# Side-chain changes in a minibinder against a bacterial ACT domain-containing protein

This site on a bacterial ACT domain-containing protein poses a problem of mixed chemistry. Its strands and loops expose phenylalanine, methionine and valine close to arginines and acidic residues, so a binder has to cover nonpolar surface while accommodating charges of both signs.

Target sequence: MEIAKQLAVFLDNRPGALARVCEAFSEAGINIHALSTSDTVDHSVVRMVVDNTQSAIWLLEENGAMVVEDEVLLIDNTNKPGELAKLARALGKAGINIEYLYCATAPKSRKGLLVLRVDDAAKALEALKSV

Starting minibinder, 83 residues: SRSGLSDAEVLEIMKQLADEVNEPNISAEAKENRLAEIVFYLENEASLEVKKEFLAYIEERGADPDLESYVKRVVAAQEAEQQ

The two are predicted to dock like this:
């Protein structure tokens, strides 16, 4: 597990906005390791972890997007019952608030990536090393 | 404007949102939602004059550096289009 950069990208909540971002990344050879969206009626926030943060920022800004970098925890996790509950319990015992999280694991895969946004990433990293 | 708000009303809404972004205990999700609202007003409601006044406001208060950088780029691009 490690502390990494997440990009928060602010898009209009219009059809095709995300697709255009993903197509631009594909053409530039930027891989998206994880992605999550959060929508309101008028707005969309796309959170992503990518393999080349600086190129991604430059591409997004060149296309007029607002981009915010934040720190997140990346956790390689197994797709087993109770793994997420164990992590959440350890963070709760350490008094660490989870702002949000997202993950993707194929139903039959043993491997997944968990992305955690917490109020104190360094403290969370330390707490989870003892689990 | 699309909402019918005056320049003064748009500017006051954006200032309030920026102040909320700067609140010391704001959650990451709440901060992102406020930033998304600011971007909405910048793109859809604010005149160039409102954008410039908003930029001056956030520069004085020491806003989020990513927001400040974004607003600077928006103002510069729109000024270039008007030449």
């Amino acid at each position: 597990m490690e502390i990494a950069k997440q990009l928060a990208v602010f898009l209009d909540n219009r059809p095709g906005a995300l697709a255009r971002v993903c197509e631009a990344f594909s053409e530039a050879g930027i891989n998206i390791h994880a992605l999550s969206t959060s929508d309101t009626v008028d707005h969309s926030v796309v959170r992503m972890v990518v393999d080349n943060t600086q190129s991604a920022i430059w591409l997004l800004e060149e296309n007029g997007a607002m981009v915010v970098e934040d720190e997140v925890l990346l956790i390689d996790n197994t797709n087993k019952p109770g793994e997420l509950a164990k992590l959440a319990r350890a963070l709760g015992k350490a008094g660490i608030n989870i702002e949000y999280l997202y993950c993707a694991t194929a139903p039959k895969s043993r491997k997944g990536l968990l992305v955690l946004r917490v109020d104190d990433a360094a403290k969370a990293l330390e707490a989870l090393k003892s689990v | 404007s699309r909402s019918g708000l005056s320049d003064a009303e748009v500017l006051e809404i954006m200032k309030q949102l920026a102040d909320e972004v700067n609140e010391p205990n704001i959650s990451a999700e709440a901060k992102e939602n406020r930033l998304a609202e600011i971007v909405f007003y910048l793109e859809n409601e604010a005149s160039l004059e409102v954008k410039k006044e908003f930029l001056a406001y956030i520069e004085e208060r020491g806003a989020d550096p990513d927001l400040e950088s974004y607003v600077k780029r928006v103002v510069a691009a729109q000024e270039a289009e008007q030449q």

All structures and binding outcomes here are computed rather than measured. Each trial modifies the best design so far, called the template.

## Trial 1: R73->L

Binder R73, on helix 4, forms a salt bridge with target E61. The change to leucine is predicted to destabilize the complex. L73 only grazes target E61, and the lost charge pair is the likely cost. The template keeps R73.

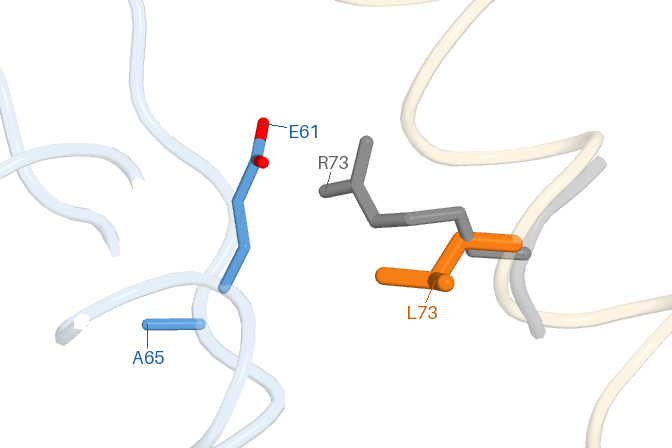
R73->L beside target E61 and A65, with the old side chain gray, the new one orange and target residues blue. These views use one predicted model apiece and draw its polar contacts as dashes; the text goes by what most predictions agree on, which may be fewer bonds.

## Trial 2: E43->N and Y70->F

Binder E43, on helix 2, has no persistent target contact, while Y70, on helix 4, rests against target A65 and M66. Introducing both changes gives a predicted improvement in binding. N43 hydrogen-bonds to target D12, and F70 retains the tyrosine's packing. A neutral amide plausibly suits an acidic neighbor better than a carboxylate does, although this trial cannot separate the changes. Both enter the template.

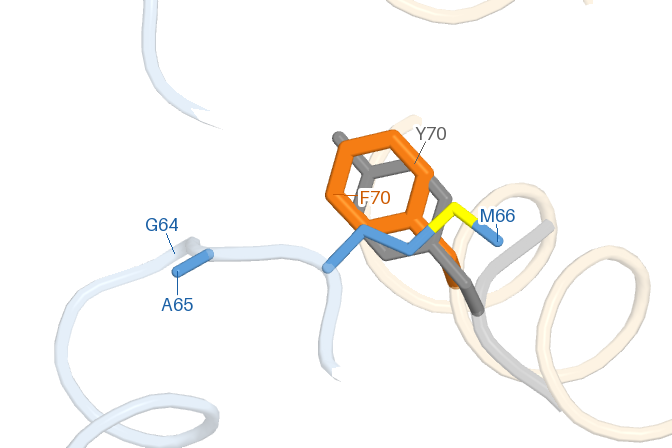
Y70->F beside target G64, A65 and M66.

## Trial 3: A36->V

Binder A36, on helix 2, lies against target F10 and H43. In the prediction, valine makes the design less potent at binding than the template. V36 keeps both partners, but contacts rearrange elsewhere: binder A28 loses its packing with target E99, and binder F40 with target D42. The branched side chain may be too bulky for the helix to sit as before. A36 stays.

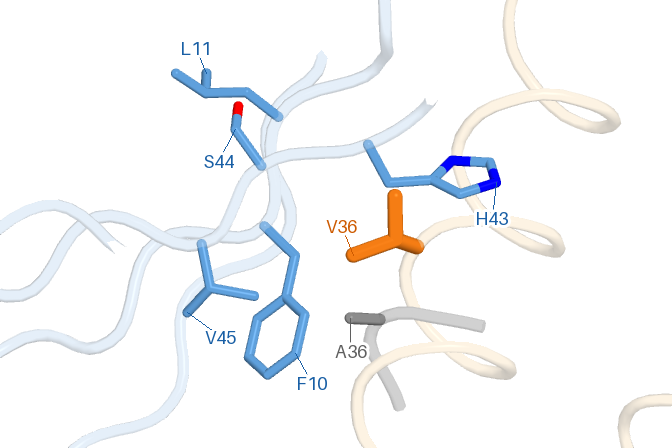
A36->V beside target F10, H43 and V45.

## Trial 4: A28->L and E37->P

On helix 2, binder A28 contacts target E99, and binder E37 brushes target H43. The modeled complex suggests that this pair loosens binding. L28 lies against target D70 and R117 instead, and P37 against target H43. Either a larger nonpolar group among charges or a proline straining the helix could be responsible. Neither is kept.

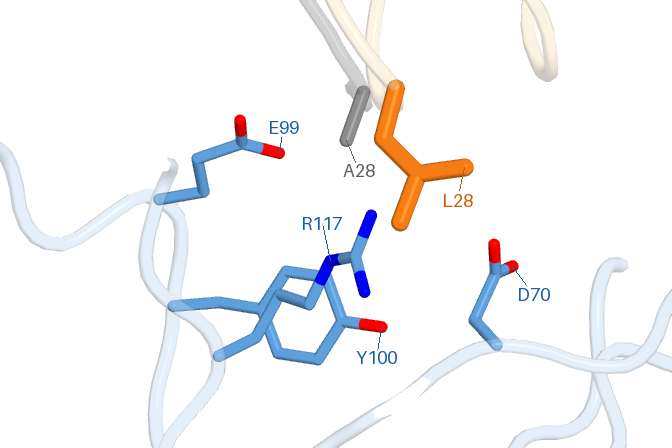
A28->L beside target D70, E99, Y100 and R117.

## Trial 5: F70->Y

Binder F70, which covers target A65 and M66, reverts to tyrosine. The computed effect is a probable wash, and F70 stays. Y70 packs similarly and adds a hydrogen bond to the target G64 backbone without evident benefit. This points to E43->N as the source of the gain in trial 2.

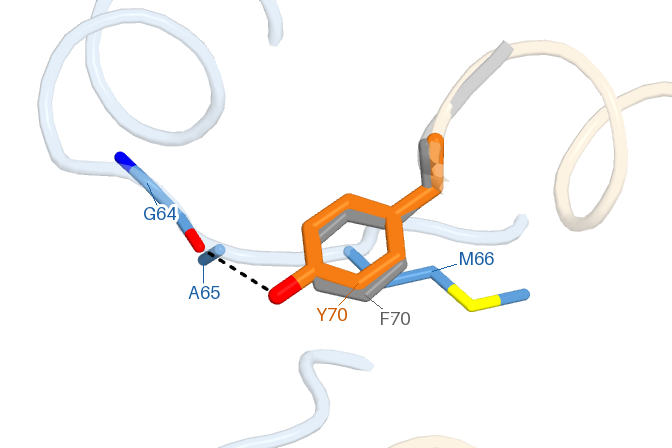
F70->Y beside target G64, A65 and M66.

## Trial 6: E29->H and R73->F

Binder E29, on helix 2, sits near the similarly charged target E99, while binder R73 pairs with target E61. With both changes, the predicted association seems to deteriorate sharply. The binder cannot be placed reliably, so no new contacts can be read. Losing the salt bridge may contribute, as in trial 1, but the histidine's share is unknown. Both are discarded.

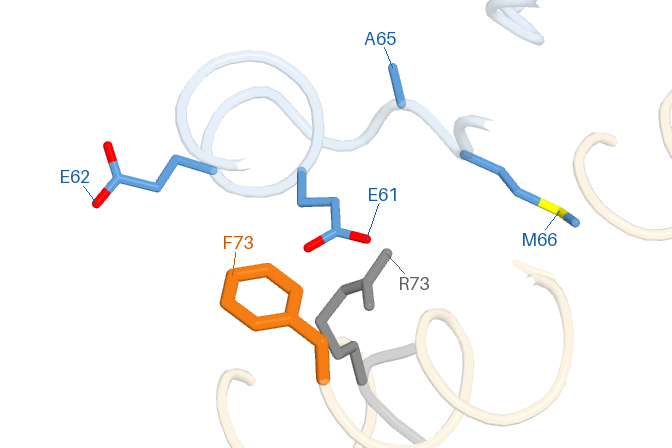
R73->F beside target E61, E62, A65 and M66.

## Trial 7: S27->G

Binder S27, in the loop before helix 2, makes only glancing contact with target E99. Glycine is predicted to stabilize the complex and joins the template. G27 itself remains peripheral, but binder A28 gains a backbone hydrogen bond to target E99 and packing with target R117, while binder E29 forms a salt bridge with target R47. A more flexible loop may let the start of the helix settle closer.

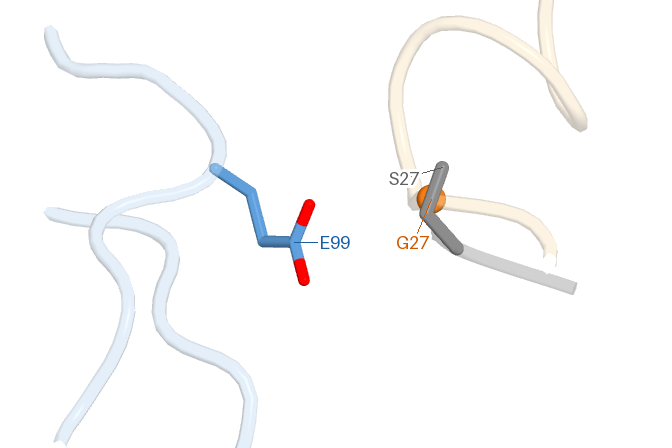
S27->G beside target E99.

## Trial 8: A36->E

Glutamate replaces binder A36, whose methyl group meets target F10 and H43. The result is a steep decline in predicted binding. E36 reaches target R47 to form a salt bridge, but the binder shifts, losing the hydrogen bond and salt bridge gained in trial 7, and its E32 leaves target F10. The new charge pair apparently cannot repay the disruption caused by a long side chain. A36 is retained.

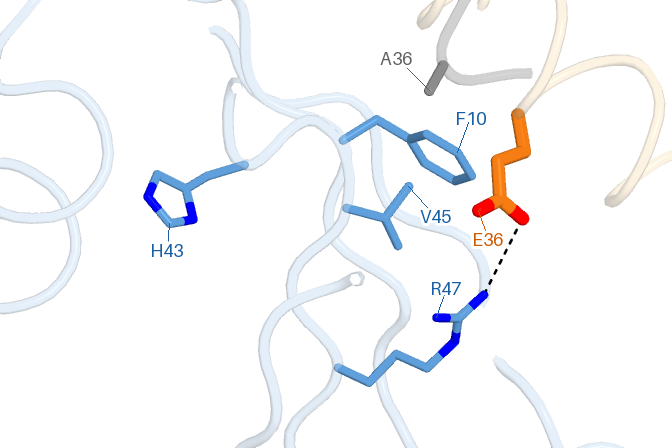
A36->E beside target F10, H43, V45 and R47.

## Trial 9: E29->V and A36->S

Binder E29 pairs with target R47, and binder A36 touches target F10 and H43. These changes are expected to leave the design about as potent at binding as the template, which stands. V29 leans on target Y100, while S36 keeps alanine's packing and hydrogen-bonds to target H43. Hydrogen bonds lost at binder A28 and E32 may offset these gains. Serine seems small enough to fit.

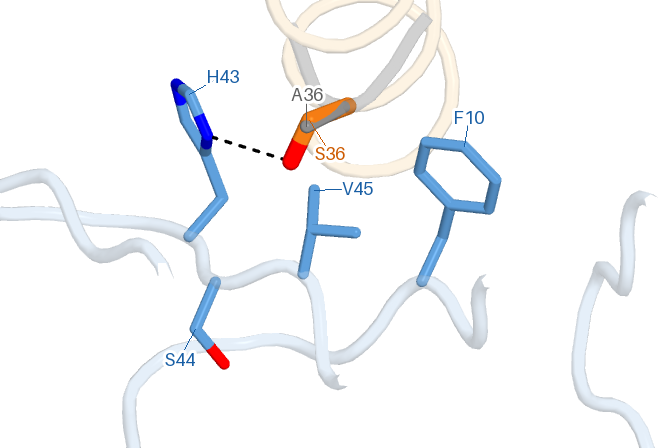
A36->S beside target F10, H43, S44 and V45.

## Trial 10: E29->T and A36->Y

The same binder positions, facing target R47 and target F10 and H43, now take threonine and tyrosine. The modeled complex suggests much looser binding, and neither is adopted. T29 scarcely reaches target R47, Y36 extends to target S44, and binder E32 loses target V45 and Y100. Crowding by the ring would fit the other results at position 36, though threonine may also contribute.

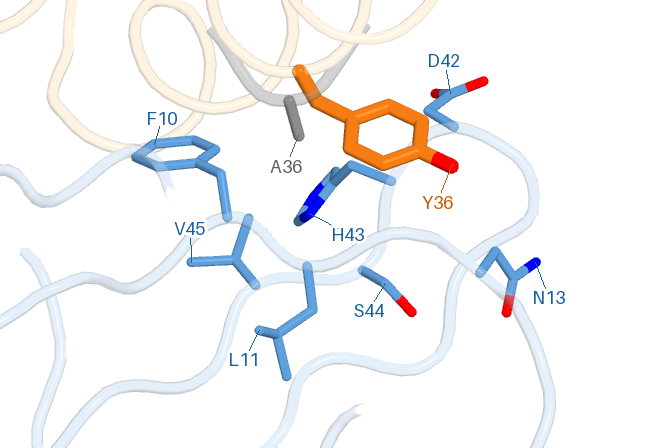
A36->Y beside target F10, H43, S44 and V45.

## Trial 11: E32->R and D66->E

Binder E32, on helix 2, forms salt bridges with target R47 and R117, hydrogen-bonds to target Y100 and lies against target F10 and V45. Binder D66, on helix 4, contacts target V68. The prediction for the pair is a probable severe impairment, so the template stands. No reliable binding arrangement emerges. Repulsion between R32 and the two target arginines is a plausible cause.

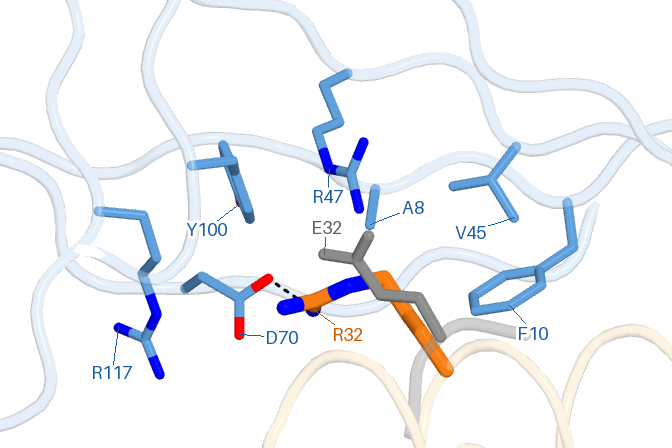
E32->R beside target F10, R47, D70, Y100 and R117.

## Trial 12: D66->E

Binder D66, next to target V68, now changes alone. The modeled association seems to hold, and the template keeps D66. E66 maintains the same contact, which implicates E32->R in the preceding loss.

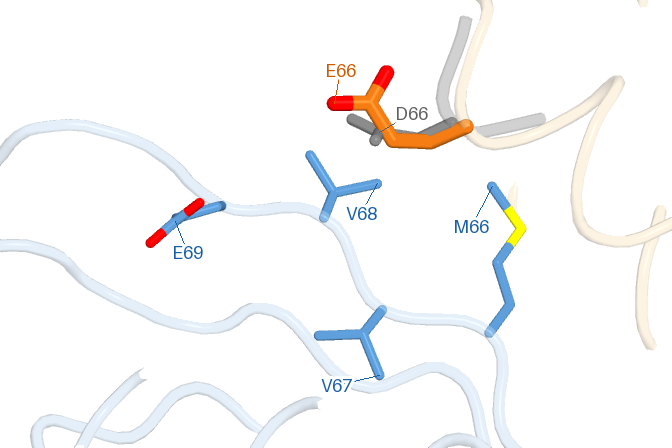
D66->E beside target V67, V68 and E69.

## Trial 13: L35->F

Binder L35, on helix 2, sits against target F10 and M66. Phenylalanine stabilizes the predicted complex and is carried forward. F35 keeps both partners and also reaches target V68, so its ring probably covers the nonpolar patch more fully. Binder E29 meanwhile trades its salt bridge with target R47 for packing with target Y100.

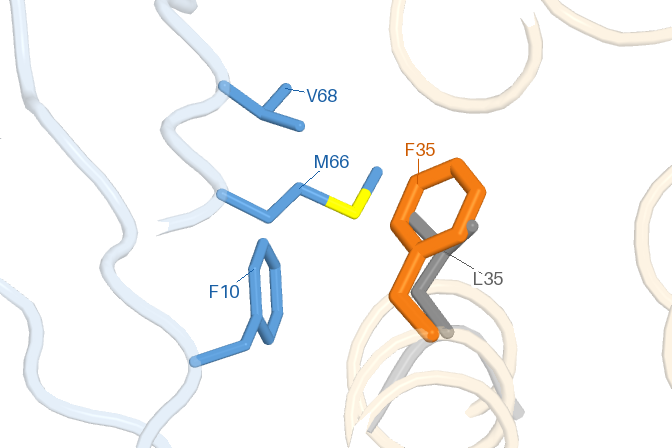
L35->F beside target F10, M66 and V68.

## Trial 14: V39->D

Binder V39, one helical turn further along, also contacts target F10 and M66. Introducing aspartate brings a large decline in predicted binding. D39 retains only target M66, and binder E29 and E32 both lose target Y100. Burying a carboxylate against nonpolar surface is probably costly, since nothing replaces the water it sheds. V39 stays.

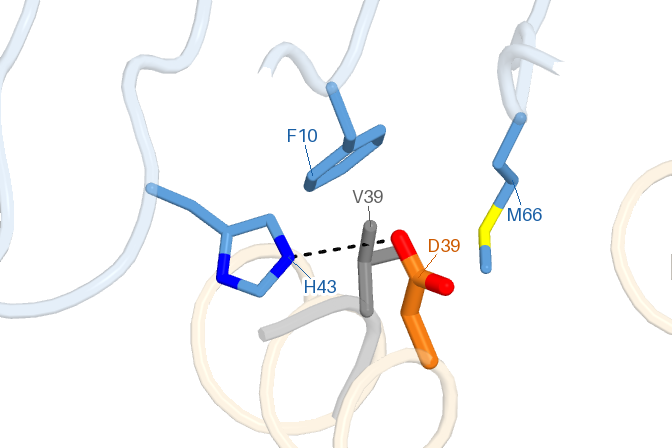
V39->D beside target F10, H43 and M66.

## Trial 15: V71->T and Q78->H

Binder V71 and Q78, on helix 4, have no lasting contact with the target. With both changes, predicted binding potency roughly matches the template's. Neither new residue engages the target, which likely explains the result, and neither is kept.

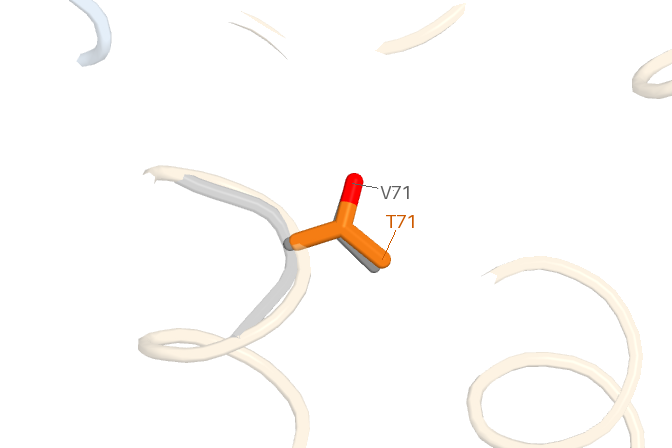
V71->T, with no target residue near enough to be drawn.

## Trial 16: F70->Y

Binder F70, still against target A65 and M66, becomes tyrosine in a template now carrying G27 and F35. The modeled complex suggests essentially unchanged binding, and F70 remains. Y70 again hydrogen-bonds to the target G64 backbone, perhaps merely replacing a bond to water.

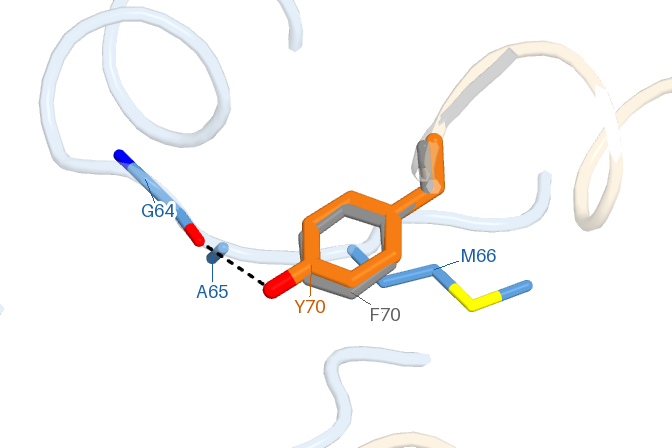
F70->Y beside target G64, A65 and M66.

## The design with S27->G, L35->F, E43->N and Y70->F

The best design overall carries these four changes and is predicted to bind far better than the starting minibinder.

Final sequence: SRSGLSDAEVLEIMKQLADEVNEPNIGAEAKENRFAEIVFYLNNEASLEVKKEFLAYIEERGADPDLESFVKRVVAAQEAEQQ

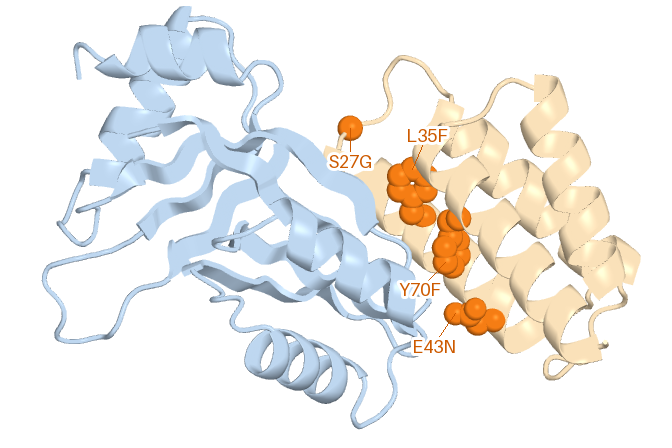
The whole final complex, with the target pale blue, the binder pale orange and side chains that differ from the start as orange spheres.

The predictions favor nonpolar cover over target F10, M66 and V68, supplied by binder F35, V39, L67 and either phenylalanine or tyrosine at 70. They also favor complementary charges, with binder E32 against target R47 and R117, and binder R73 against target E61. Binder position 36 suits a small side chain, and 27 suits glycine. Asparagine appears preferable to glutamate at binder position 43, although in the final model it is binder N44 that hydrogen-bonds to target D12 and R14.

The changes to avoid on the binder, by these predictions, are bulk at 36, a carboxylate at 39, a nonpolar replacement at 73 and, most likely, charge reversal at 32. An added hydrogen bond or salt bridge is not enough to improve predicted binding when it displaces contacts already in place.